User: The target is a permuted papain-like amidase of the YaeF/Yiix C92 family, from Bacteroidota.

Target sequence: MSQRLLGGVFSAALFLISCNSTTTCPGTIPSQEKVLKPGDIVFQDLDCGPMCDAIEAVTEGVHGKDYSHCAMIIQEGDSLKVIEAIGEGVVVTSWRDFVGRSSKIQAARLKTMDDAGLQRAIRYAISLKGKPYDDAFLLNNDRYYCSELLYEAFKVANYGKEVFTLEPMTFKDPKTGSFYPVWVDYYSQLKCPIPEGKPGINPGVISRSVKLRLLKFSQNP

Starting nanobody, numbered sequentially: QVQLVETGGGLVQTGGSLRLSCKASGRTLSDFSMGWFRQAPGKERDFVAKIGRGGGSTTYADSVKGRFTISRDNASNMVYLLMNNLKPEDTAVYYCAASLLLFSRLTTPEEYAYWGQGTQVTVSS

Modelled complex:
């Protein structure tokens, strides 16, 4: 009986996307557990203030605000979790704690990697649990930042061939040709040189990869 | 290059409230994640709370969760710690601290580059 009243659910799915100013369009977007699978990539904004803007200014394409963090979905028993490099390093975080951090989440799935490949990526990422967070944003130092973890895991899963592409980092303001003062201070605090020109990758670049299909789901399961 | 000055400490009865303030000068506070630490006599500096640059990302030590609230006003270059339901074990020197690190948890003193002089909070029985 109520299902015929919800028969407009197919139209409401489009209205939910267009009605995002309202949080009241029930039943037209599937829950997170019904959509997310192990090996999916999730993006979120963490509070990084003006430094996110400085990063975006030197690496961003044309599309709106980028994400500052990314992680990979895993399954442990009946529970969805993520593996991520954040704070304490490479850790497994419950889905509840992960979504509790941020005002929005976007998920994506590799278009062409099979389940065996996804499991190789997951096993590799899990093998890195306990490695420290990489505040310097350098590769090959046995420390991991969020997008580096995913880059390496999918590269290993693809038998050493890149899935996502590295680019030279720049910490310079294109208007002045000088380093942004915030980055000078950042690397001064770390007591290491600014890694200008070194290869890197960020969550925004991953999120815009043509190899990913964006997923749609309710953010409040 | 940033100077931090804490105010608002003092003597208060058990169950009372205080609001600590931290004024930043020399640089805009919007560049930093901010934290509060405390040090009781004979003890190490312990984490109390931290707040991210935009004000939405907060973390609290378990011992203060639900009683203390960290907030920031970047326009006035201020960080606050509202302390409610104070207990004798909250007695300590409270320090404001600043970090440029982006994604570290910021729950240890080594993650912070800039520190205030501290303000004494004493909670009497």
């Amino acid at each position: 009986m109520s299902q015929r009243l919800l028969g407009g659910v197919f139209s409401a799915a489009l209205f939910l996307i267009s009605c995002n100013s309202t949080t009241t369009c029930p039943g037209t977007i599937p829950s997170q557990e019904k959509v997310l699978k192990p090996g999916d990539i999730v993006f979120q904004d963490l509070d990084c203030g003006p430094m996110c803007d400085a990063i975006e200014a030197v690496t961003e394409g044309v599309h709106g605000k980028d994400y500052s963090h990314c992680a990979m979905i895993i399954q442990e028993g009946d529970s969805l979790k993520v593996i991520e490099a954040i704070g304490e390093g490479v850790v497994v975080t419950s889905w509840r704690d992960f979504v509790g951090r941020s005002s929005k989440i976007q998920a994506a799935r590799l278009k062409t990697m099979d389940d065996a490949g996804l499991q190789r990526a997951i096993r590799y990422a899990i093998s890195l649990k306990g490695k420290p967070y990489d505040d310097a944003f350098l590769l090959n130092n046995d420390r991991y930042y969020c997008s580096e973890l995913l880059y390496e895991a999918f590269k290993v899963a693809n038998y050493g061939k890149e899935v996502f592409t590295l680019e030279p980092m720049t910490f310079k303001d294109p208007k002045t040709g000088s380093f942004y003062p915030v980055w000078v201070d950042y690397y001064s605090q770390l007591k290491c040189p600014i890694p200008e020109g070194k290869p890197g990758i960020n969550p925004g670049v991953i999120s815009r990869s043509v190899k990913l299909r964006l997923l749609k789901f309710s953010q409040n399961p | 290059q940033v100077q931090l000055v804490e105010t608002g400490g003092g003597l208060v009865q058990t169950g009372g409230s205080l609001r600590l303030s931290c004024k930043a000068s020399g640089r805009t506070l919007s560049d930093f994640s901010m934290g509060w630490f405390r040090q009781a006599p004979g003890k190490e500096r312990d984490f109390v709370a931290k707040i991210g640059r935009g004000g939405g990302s907060t973390t609290y030590a378990d011992s203060v969760k639900g009683r203390f609230t960290i907030s920031r006003d970047n326009a006035s270059n201020m960080v606050y710690l509202l302390m409610n339901n104070l207990k004798p074990e909250d007695t300590a020197v409270y320090y404001c601290a600043a970090s440029l690190l982006l994604f570290s948890r910021l729950t240890t003193p080594e993650e912070y580059a800039y520190w205030g002089q501290g303000t004494q909070v004493t909670v009497s029985s």

All structures and effects of changes are inferred from computed predictions, not measured.

Binder D31, in CDR1, has no steady target contact. Tell me whether D31Y leaves the nanobody binding better or worse.

Reply: Better, as predicted, so this mutant becomes the running best. Y31 rests against target P50, M51 and V182, a nonpolar patch that probably suits a ring more than a carboxylate.

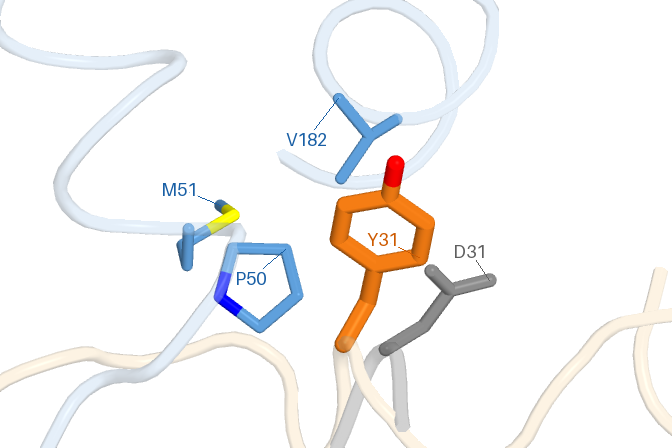
D31Y beside target P50, M51 and V182, with the old side chain gray, the new orange and target residues blue. These views use one predicted model apiece and draw its polar contacts as dashes; the discussion ignores those that don't recur across predictions.

User: What would you expect from G55E/G56S/L100V/L102I? Both glycines graze target D47. In CDR3, L100 contacts target D185, Y186 and Q189, and L102 meets target M51, I55, F137 and Y186.

Reply: Expect roughly unchanged binding, so the running best stays. The nanobody docks differently, with V100 against target L46, D47 and R101, and I102 against target H69, I86, Y133 and C146. E55 and S56 make no steady contact.

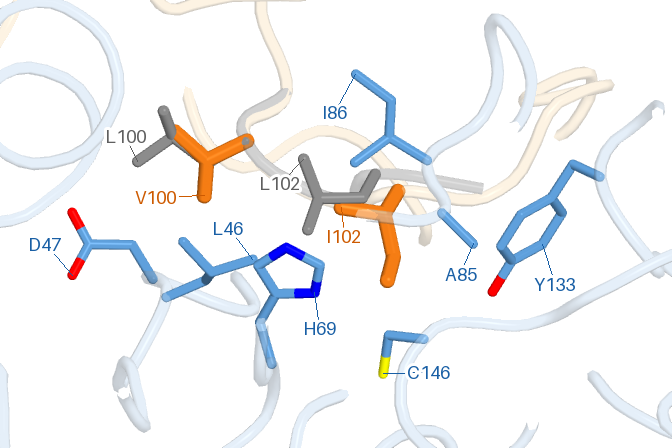
L100V and L102I near target L46, H69 and Y133, with the old binder overlaid on the new pose.

User: Binder S104 brushes target G87 and D135. Does S104Y gain or lose affinity?

Reply: Neither; predicted affinity is about equal, and the change is dropped. Y104 lies against both residues and hydrogen-bonds to D135, without evident benefit.

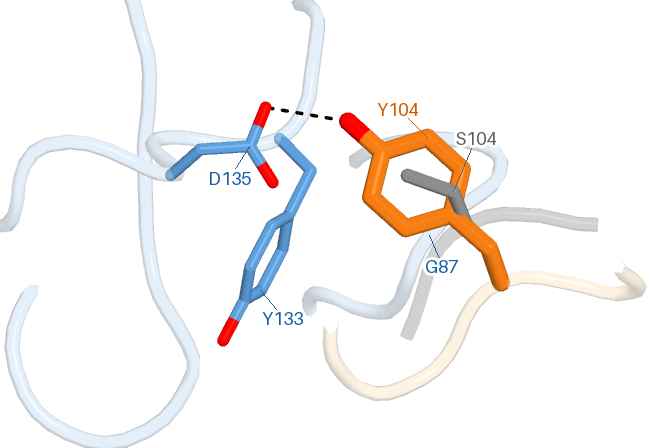
S104Y beside target G87, Y133 and D135.

User: Does S57K/L100K/F103I improve complementarity? Binder S57 has no steady contact, L100 meets target D185 and Y186, and F103 touches target L46, I86 and Y133.

Reply: No, predicted binding worsens greatly, and no reliable pose emerges. Burying a lysine or losing the aromatic ring could be responsible, but neither is tested alone.

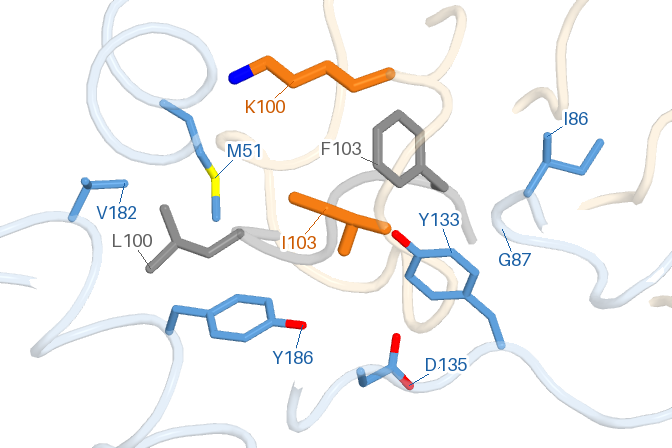
L100K and F103I near target M51, I86, Y133 and Y186.

User: Binder Y31 sits against target P50, M51 and V182. Is Y31L a gain-of-affinity change?

Reply: No, it reduces predicted affinity. L31 only grazes target M51, and binder R105 loses its salt bridge to target E88. Hydrophobicity alone seems insufficient; the patch probably needs the ring's reach and breadth.

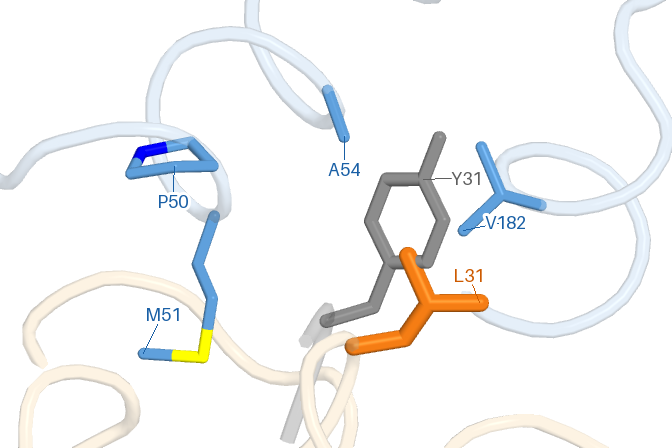
Y31L beside target P50, M51 and V182.

User: Binder S99 and the L100 backbone hydrogen-bond to target Q189, while S104 skims target G87 and D135. With S99I/L100V/S104M, would binding suffer?

Reply: Yes, modelled binding suffers badly, leaving the placement uncertain. Isoleucine lacks serine's hydroxyl, which may matter, though the other changes could contribute.

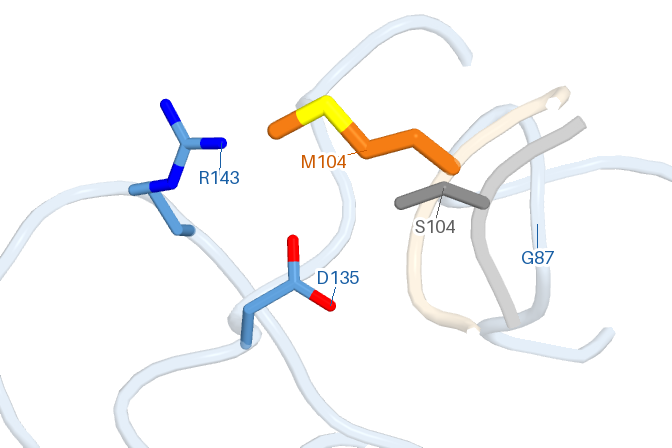
S104M near target G87, D135 and R143, overlaid on the earlier pose.

User: Binder R27 forms a salt bridge with target D185, which binder Y114 grazes. S30 brushes target P50, and F103 meets target L46, I86 and Y133. Is R27E/S30Y/F103L/Y114F better or worse than the running best?

Reply: Far worse in the prediction, with no dependable pose. E27 might repel target D185, but its share of the loss is unknown.

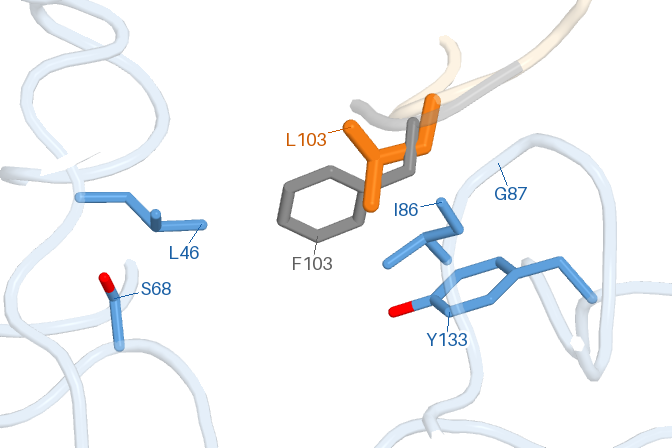
F103L beside target L46, I86 and Y133.

User: What would you expect from Y31W/S99M/L100F? Binder Y31 covers the target's P50 patch, S99 bonds to target Q189, and L100 leans on target D185 and Y186.

Reply: Expect much weaker binding. No convincing arrangement appears; three larger side chains may crowd the target's helices.

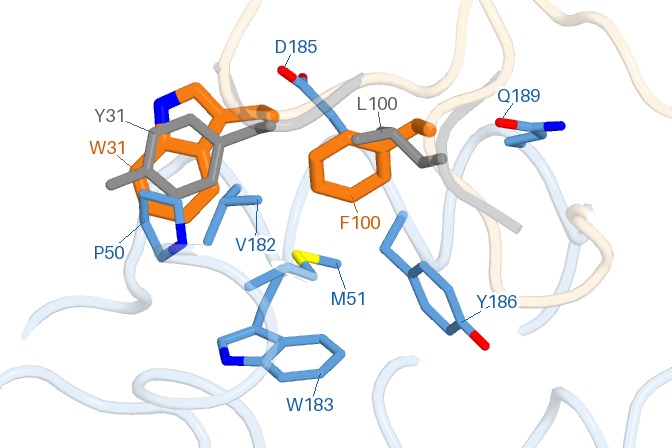
Y31W and L100F near target M51, V182 and Y186, overlaid on the earlier pose.

User: Binder R27 pairs with target D185, S30 and Y31 meet target P50, and S99 bonds to target Q189. Does R27L/S30H/Y31L/S99Y gain or lose affinity?

Reply: It loses a great deal of predicted affinity, and its contacts cannot be trusted. Y31L is already unfavorable alone, and removing the charge at 27 and the serine at 99 plausibly compounds that.

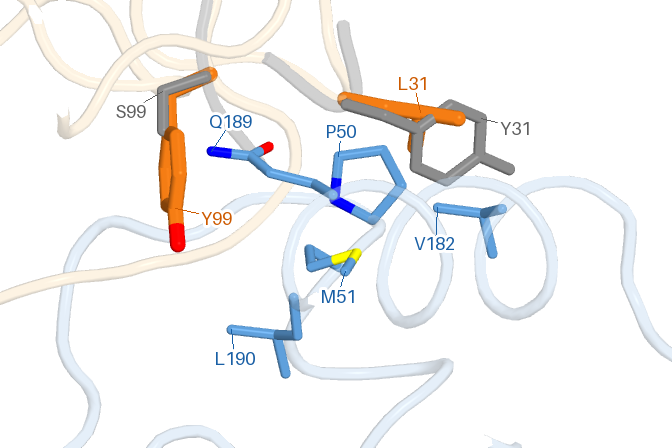
Y31L and S99Y near target P50, M51 and Q189, overlaid on the earlier pose.

User: Does R27V/S30L/G54H/L100S improve complementarity? Binder R27 and L100 both engage target D185, while S30 and G54 lightly touch target P50 and D47, respectively.

Reply: No, computed binding worsens sharply, without a settled pose. Losing both the salt bridge and leucine's nonpolar bulk is a possible cause.

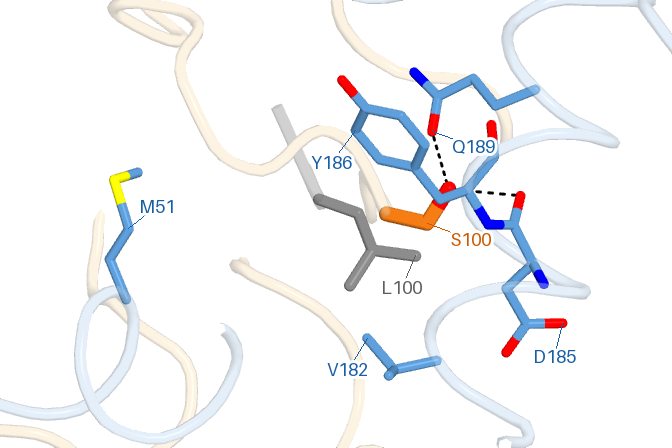
L100S beside target V182, D185, Y186 and Q189.

User: Binder S99 hydrogen-bonds to target Q189. Is S99K alone a gain-of-affinity change?

Reply: No, predicted affinity falls. K99 finds no steady partner and the nanobody binds differently, suggesting that a long, charged side chain cannot replace the small hydroxyl.

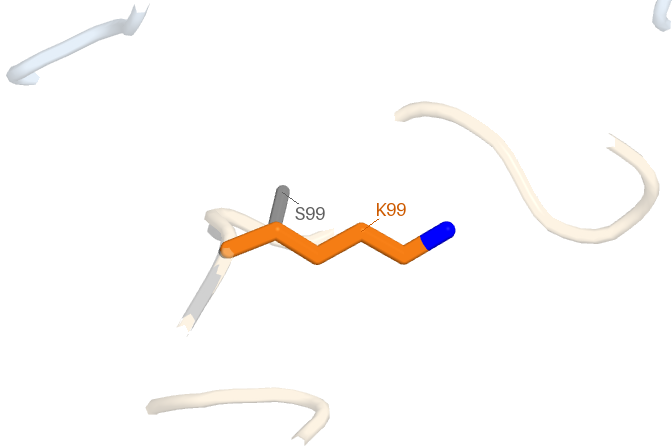
S99K, with the old binder overlaid on the new pose.

User: Binder R27 pairs with target D185. If R27A were made, would binding suffer?

Reply: Yes, it is predicted to suffer. A27 makes no lasting contact and the pose shifts, so the salt bridge probably helps position the nanobody.

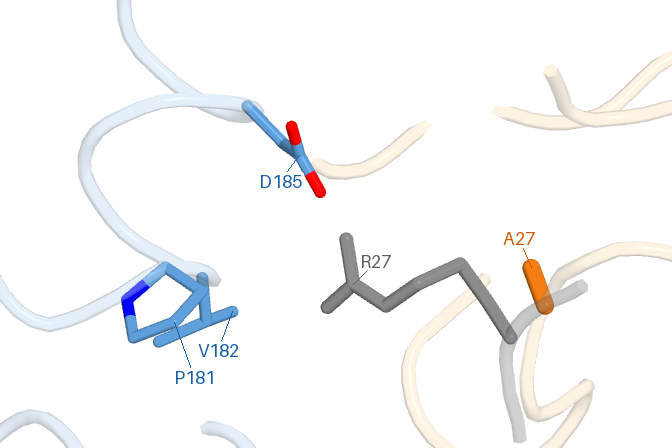
R27A near target P181, V182 and D185.

User: Binder G54 grazes target D47, and L102 meets target M51, I55, F137 and Y186. F103 touches target L46, I86 and Y133 and shares a backbone hydrogen bond with target G87. Does G54S/L102F/F103S bind better or worse than the running best?

Reply: Better, by prediction, and it becomes the running best. In a shifted pose, F102 keeps leucine's partners and adds target Y133 and W183. The F102 and S103 backbones hydrogen-bond to target D135, while binder S104 bonds to the backbones of target G87 and E88. Binder R105 lets go of E88, and S54 has no steady contact. The larger ring may fill the aromatic pocket better while serine lets the loop resettle, but no single change can take the credit.

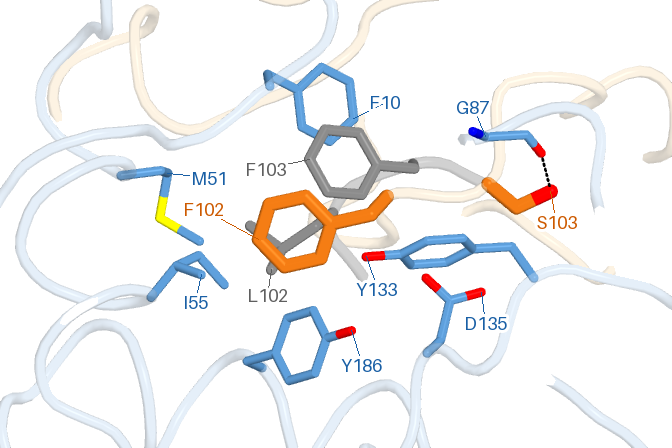
L102F and F103S among target M51, I55, Y133, D135 and Y186.

User: What would you expect from T28S/F32Y/S33A/G52S? None of these binder residues steadily touches the target.

Reply: Expect stronger binding, probably; this mutant is now the running best. The new residues make no steady contact either, and binder F102 loses target W183, so the contacts do not explain the gain.

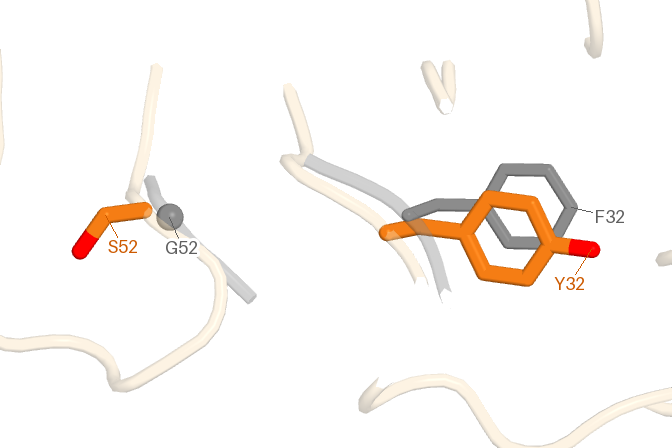
F32Y and G52S, with no target residue close enough to draw.

User: Binder R105 now just brushes target P132. Does R105S gain or lose affinity?

Reply: It loses predicted affinity. S105 only skims target G87, and such faint contacts leave the loss unexplained.

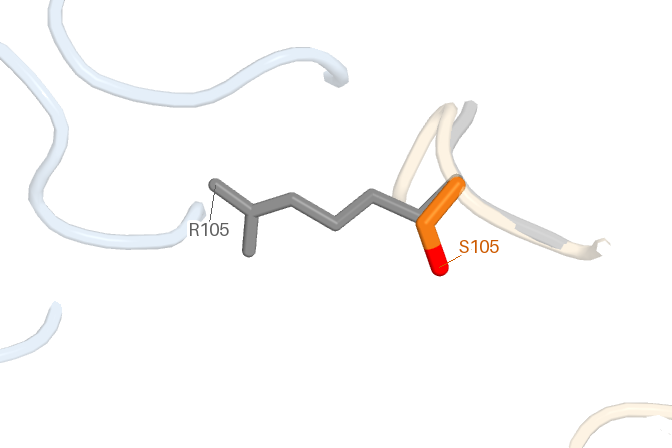
R105S, with the old binder overlaid on the new pose.

User: Which design is best overall?

Reply: The one combining D31Y, G54S/L102F/F103S and T28S/F32Y/S33A/G52S. It is predicted to bind far better than the start, with moderate confidence in its interface.

Final sequence: QVQLVETGGGLVQTGGSLRLSCKASGRSLSYYAMGWFRQAPGKERDFVAKISRSGGSTTYADSVKGRFTISRDNASNMVYLLMNNLKPEDTAVYYCAASLLFSSRLTTPEEYAYWGQGTQVTVSS

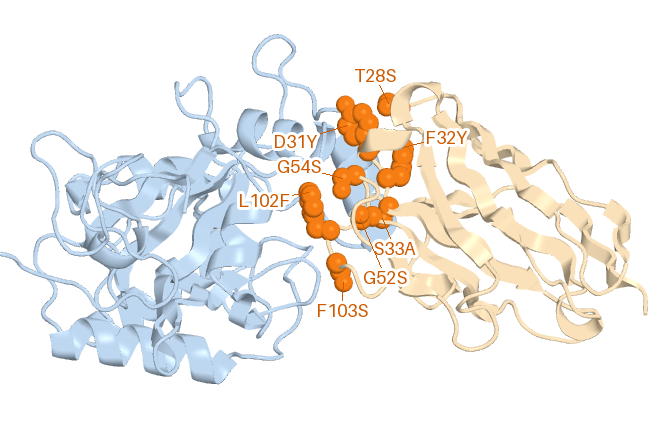
The final complex, with the target pale blue, the binder pale orange and changed side chains as orange spheres.

User: What does this target want from a binder?

Reply: The predictions favor aromatic rings on its nonpolar surfaces: binder Y31 against target P50, M51 and V182, and, alongside a small S103, F102 among target M51, I55, Y133, F137 and Y186. Binder leucines 100 and 101 extend that packing around target Y186.

They also favor polar anchors: a positive R27 for target D185, a small hydroxyl at 99 for target Q189, and backbone hydrogen bonds from binder 102–104 to target D135 and G87. Binder R105 is worth keeping, for unclear reasons. Avoid leucine at 31, lysine at 99 and removing the charge at 27, and be wary of changing several anchors together.